# Nanobody mutations at the interface with an aphid SUMO protein

The target was small ubiquitin-related modifier 2-A-like isoform X1 from Myzus persicae.

Target sequence: MDVRVAPEPGSPITLTVMGPGEYCTQFRMKNTCQFKKLMIAYSNVTRLILESLRFQFEGDIINETDTPYSKNLSDGDMIKVFQPMD

Starting nanobody, numbered sequentially along the chain: EVQLVESGGGLVQAGGFLRLSCELRGSTSSTYNTAWFRQAPGKEREFVAGMLSDGMSVEFVKGRFTISRDNAKSTVYLQMSSLKPEDTAIYFCARPDSTRGKLSESAMDYWGRGTQVTVSS

In silico complex, binder last:
Amino acid sequence: MDVRVAPEPGSPITLTVMGPGEYCTQFRMKNTCQFKKLMIAYSNVTRLILESLRFQFEGDIINETDTPYSKNLSDGDMIKVFQPMD
Amino acid sequence: EVQLVESGGGLVQAGGFLRLSCELRGSTSSTYNTAWFRQAPGKEREFVAGMLSDGMSVEFVKGRFTISRDNAKSTVYLQMSSLKPEDTAIYFCARPDSTRGKLSESAMDYWGRGTQVTVSS
């Protein structure tokens, strides 16, 4: 079963971002857009401090310069957000 | 000089839908960030949905609302569906003076006057 053809760069993608508390957001963006924009927007709308947040996809850390395309994310994928406790 | 004009609010029964519009006037560009906020009686203003200049959008999942834009008309829309009485509020559109990726209430420099949405049971 091959229901997937790798999307072309620049294709739209919808991602769900589930963070601490009640914040579950949906982002629609180009798959070549760096996650930095998503991370900043998430911090803004949730009022959580960006530097205190860690973004992960399937256990892997997402870096600011990664893109949905470079990390091979698919439409509907979920990014989890954590706040490390100190 | 920059002015945001909301329209499309009104009285609607629960389960209904509305499309709010936010027209930008007095600017040469329709590509700035735009966000929708709402304020119910006795509550603080809260974020509803936002769109960045490059077209990236963010929405709270349980909001039942979708943000979109028409650059030719310098207009941003909020499509509201499955409306509930708790969605009753004054809805405001807002834009920052900057092209940076900010959508927070405190980053907004221009605010519309708001449009009332009332959802009856």

All structures and binding effects described here were predicted, not measured.

## L103Q

In the nanobody's CDR3, L103 packed against target V45 and made a backbone hydrogen bond to N44. L103Q was computed to be unfavorable, and the starting design remained the running best. Glutamine only grazed both residues, and nanobody V58 lost contact with target T25, although L52 gained one with K37. A polar amide probably covered the valine less well than leucine did.

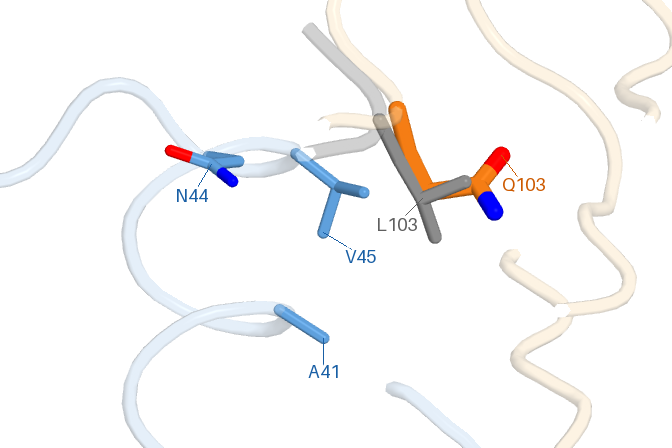
L103Q near target A41, N44 and V45, with the old side chain gray, the new one orange and target residues blue. Throughout, dashed lines are the polar contacts of just the one model drawn; a bond that most other predictions lack is treated as absent in the text.

## G55A, S57K and E59D

These mutations lay in CDR2. G55 grazed target R28, S57 hydrogen-bonded to it through backbone and side chain, and E59 formed a salt bridge with it while pairing backbones with Q26. The mutant was computed to be strongly unfavorable and was discarded. No reliable binding pose emerged. Lysine beside R28 may have been repelled, but the individual effects could not be separated.

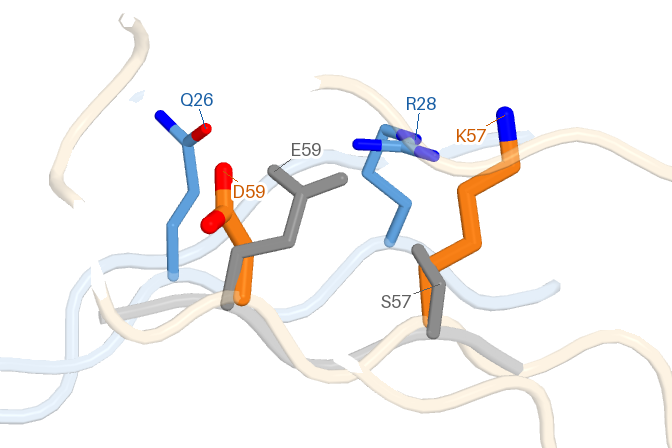
S57K and E59D, laid onto the earlier pose, with target Q26 and R28.

## E105D

E105 in CDR3 formed a salt bridge with target R47. Shortening it to aspartate was computed to be neutral, so glutamate stayed. D105 scarcely reached R47, which suggested that the bridge contributed little.

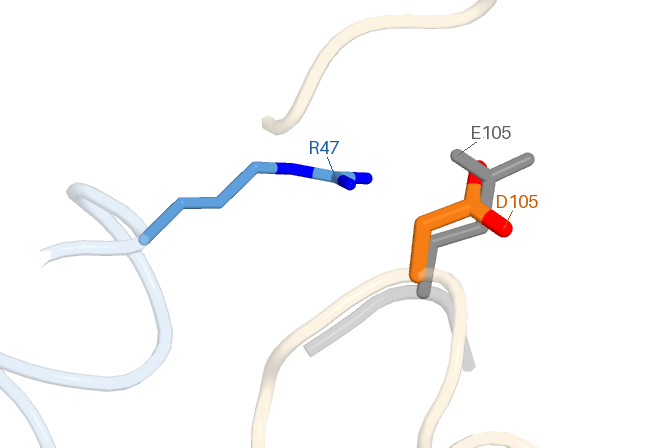
E105D with target R47.

## M56L

CDR2 residue M56 lay against F27 and M29 on a target strand and K37 and L38 on the helix. M56L was computed to be favorable and became the running best. Leucine kept the contacts with F27, M29 and K37 but not L38. Its branched, less flexible side chain may have fitted this largely nonpolar site at a smaller cost in mobility.

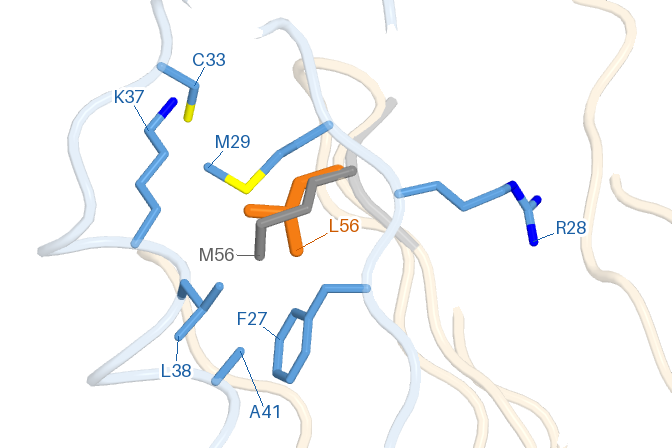
M56L among target F27, M29, K37 and L38.

## T31D

T31 in CDR1 had no consistent contact with the target. The computed effect of T31D was negligible, and it was not kept. Aspartate made no stable contact either, which probably explained the tolerance. Nanobody V61 regained contacts with target C24 and T25 seen in the starting design, without evident benefit.

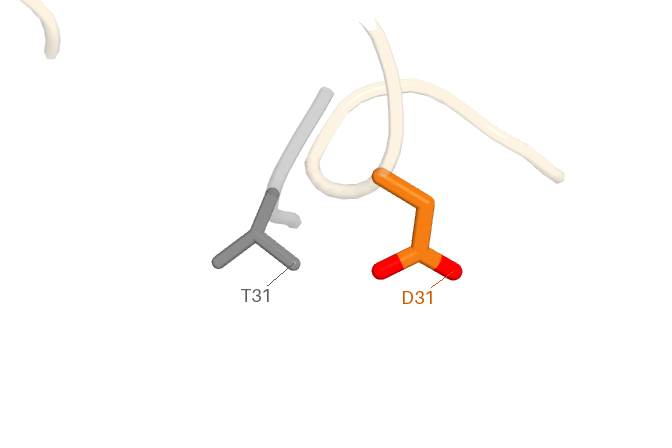
T31D, with no target residue close enough to be drawn.

## S104G

S104 in CDR3 rested against target N44. Replacing it with glycine was computed to make little difference, leaving the running best unchanged. G104 made a backbone hydrogen bond to N44, which may have offset the lost packing.

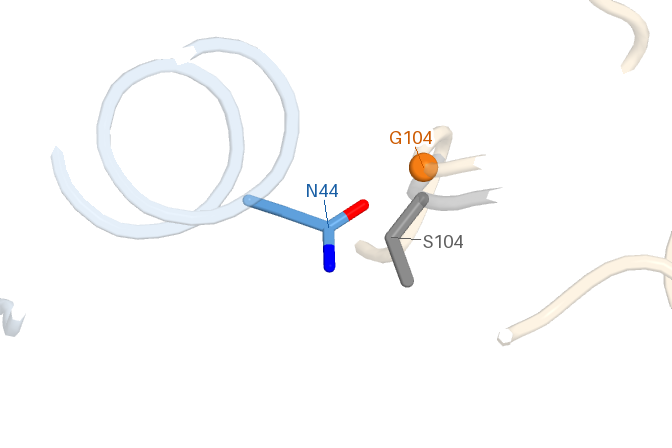
S104G with target N44.

## G55L, E59R and S104D

In the nanobody, G55 lay at the edge of target R28, E59 bound Q26 and R28, and S104 touched N44. Together, the mutations were computed to be highly unfavorable, and none was retained. The mutant could not be placed confidently on the target. Charge reversal beside R28 was one plausible cause and crowding at position 55 another, but neither was isolated.

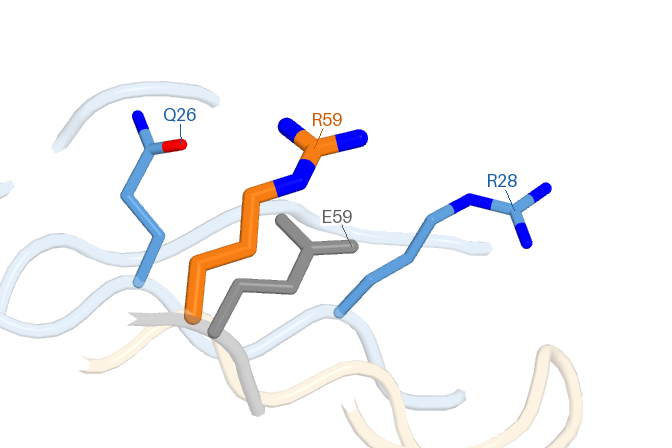
E59R with target Q26 and R28.

## L52F

L52 in CDR2 packed against target K37. L52F was computed to be markedly unfavorable and was dropped. Yet phenylalanine kept that contact and added target A41, while nanobody S104 gained a backbone hydrogen bond to N44. These contacts did not explain the result, although the rigid ring may have strained the fit against the helix.

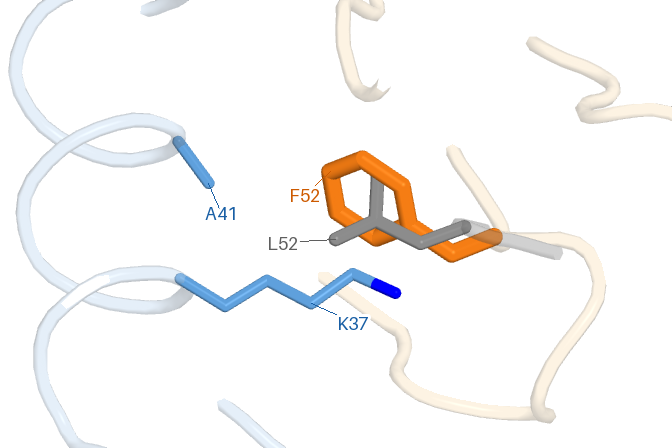
L52F with target K37 and A41.

## L56Y

Nanobody L56 sat among target F27, M29 and K37. Tyrosine here was computed to be strongly unfavorable, so leucine remained. No dependable pose was found. A site that accepted methionine and leucine probably lacked room for an aromatic ring with a polar hydroxyl.

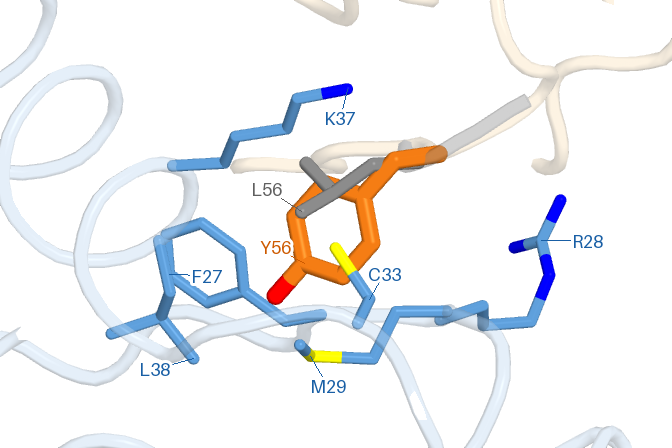
L56Y, laid onto the earlier pose, with target F27, M29, K37 and L38.

## S57D

S57 in CDR2 hydrogen-bonded to target R28 through both backbone and side chain. The mutation to aspartate was computed to be very unfavorable and was not carried forward. The binding pose became uncertain, even though an acid beside an arginine might seem complementary. Aspartate, a poor strand former, may have disturbed the backbone pairing.

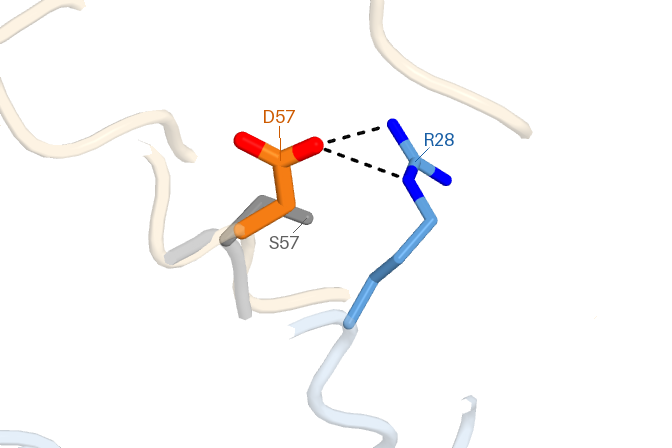
S57D with target R28.

## D54Y

D54 in CDR2 packed against target K37 and formed a salt bridge with it. D54Y had a large unfavorable computed effect and was rejected. Tyrosine kept the packing but lost the bridge. New contacts from nanobody L56, G63 and L103 to target L38, Q26 and V45, respectively, did not compensate, suggesting that the charge pair mattered.

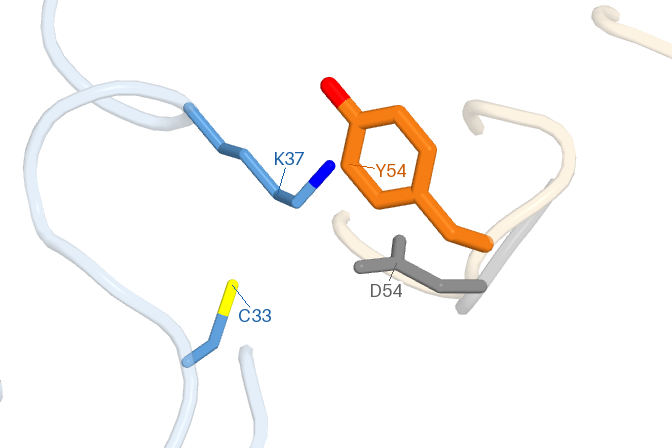
D54Y with target C33 and K37.

## G101Y

G101 in CDR3 only brushed target N44. G101Y was computed to be essentially neutral, and the running best stood. Tyrosine packed against target K36, K37 and I40, so there appeared to be room for a ring, but the contacts did not reveal why it brought no gain.

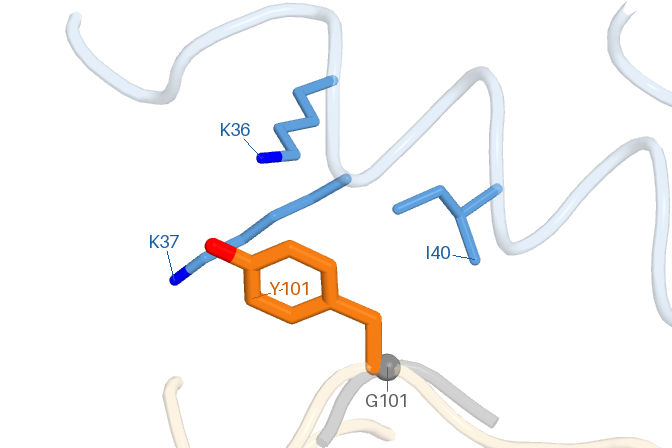
G101Y with target K36, K37 and I40.

## D54I, G55M and L56F

This mutant altered consecutive CDR2 residues: D54, paired with target K37; G55, beside R28; and L56, against F27, M29 and K37. It was computed to be severely unfavorable and was set aside. Its placement on the target was unresolved. Losing the salt bridge and adding a ring at position 56 echoed D54Y and L56Y, and methionine at 55 may also have contributed.

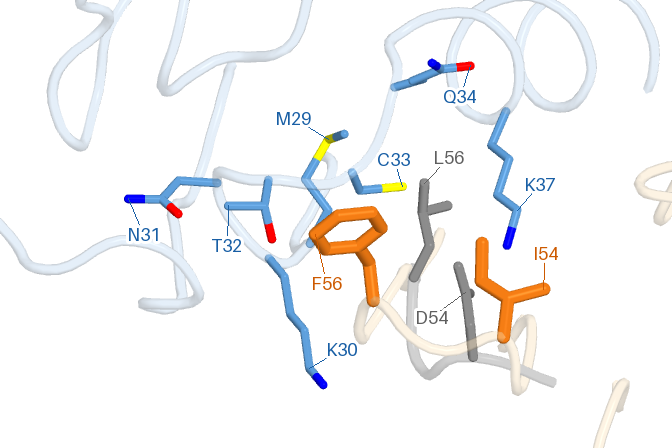
L56F and D54I, laid onto the earlier pose, near target M29, C33 and K37.

## K102S

K102 in CDR3 made only marginal contact with target N44. Serine was computed to be favorable, and this mutant, which also carried M56L, became the running best. S102 hydrogen-bonded to N44, and nanobody V61 again engaged target C24 and T25. Because the V61 contacts had also returned with the neutral T31D, the new hydrogen bond or the removal of a long, charged side chain was the likelier cause.

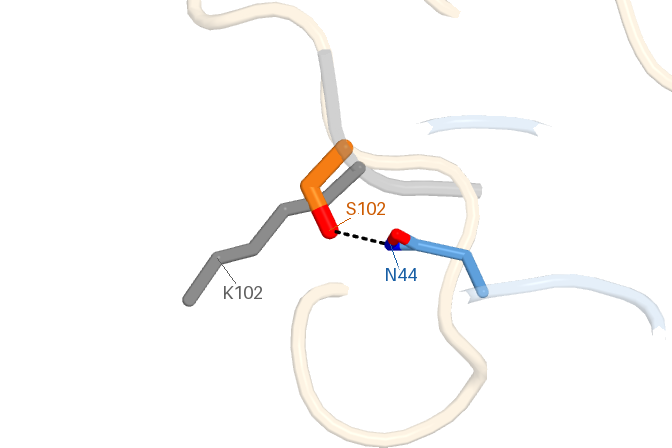
K102S with target N44.

## D54Y, L56T and S57T

In CDR2, D54 bridged to target K37, L56 packed against F27, M29 and K37, and S57 paired backbones with R28. The combination was computed to be strongly unfavorable, so the running best was kept. No credible pose was obtained. D54Y had been damaging alone, so the effects of the threonines remained unknown.

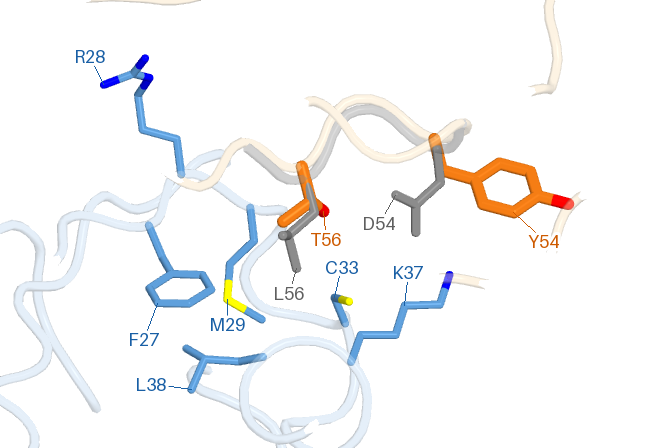
L56T and D54Y, laid onto the earlier pose, with target F27, M29 and K37.

## N33D, E59H and G101Q

N33 in CDR1 had no stable target contact, E59 in CDR2 bound the target Q26 backbone and bridged to R28, and G101 in CDR3 grazed I40. This mutant was computed to be favorable and replaced the running best. H59 lost the salt bridge but kept the backbone bond and packed against Q26, while nanobody F60 gained contact with target Y23. Neither D33 nor Q101 touched the target consistently. Better packing along the strand may have helped, but no single mutation could be credited.

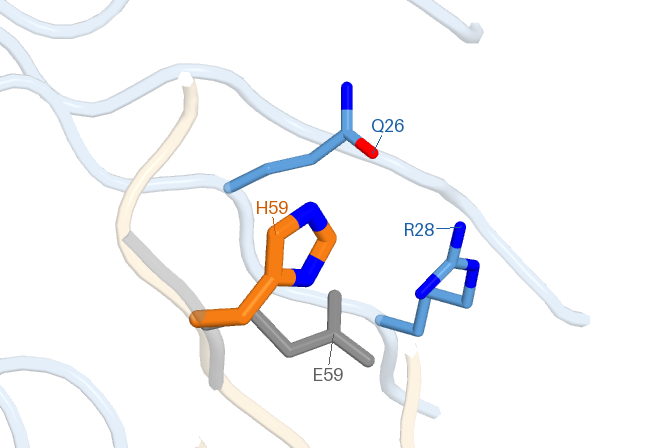
E59H with target Q26 and R28.

## The overall best design

The best design carried N33D, M56L, E59H, G101Q and K102S. It was computed to be far more favorable than the starting nanobody, with a confidently predicted interface.

Final sequence: EVQLVESGGGLVQAGGFLRLSCELRGSTSSTYDTAWFRQAPGKEREFVAGMLSDGLSVHFVKGRFTISRDNAKSTVYLQMSSLKPEDTAIYFCARPDSTRQSLSESAMDYWGRGTQVTVSS

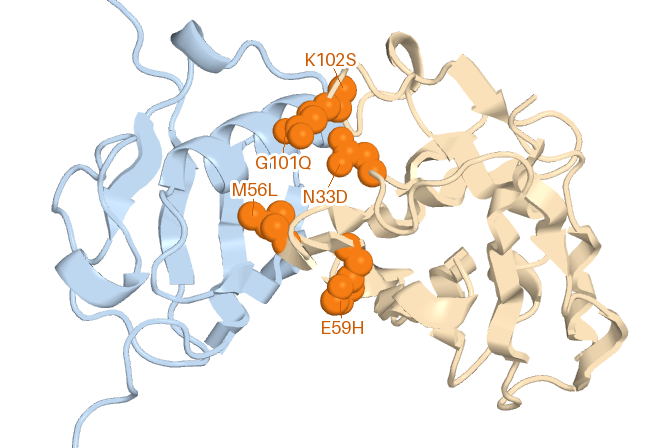
The final complex, with the target pale blue, the nanobody pale orange and the mutated side chains as orange spheres.

## What the predictions favored against this target

The predictions favored a nanobody segment running along the target strand, with S57, H59 and V61 bonding backbone to backbone with target R28, Q26 and C24. Nonpolar V58 and F60 added packing along that strand. Position 57 favored serine over aspartate, while position 59 could do without its salt bridge, at least in combination.

Between the target's strand and helix, position 56 favored a medium-sized aliphatic residue, with leucine ahead of methionine. Target K37 was best served by an acid at nanobody position 54 and leucine at 52. Further along the helix, nanobody F47 and L103 gave target V45 nonpolar cover. Beside target N44, serine was preferred to lysine at position 102, although its hydrogen bond did not persist in the final model.

The predictions argued against tyrosine at nanobody positions 54 and 56, phenylalanine at 52, aspartate at 57 and glutamine at 103. Every mutant replacing G55 fared badly, but always alongside other mutations, so keeping glycine was only a precaution. Positions 31, 101, 104 and 105 tolerated the single mutations tried, and additional contacts alone did not ensure better predicted binding.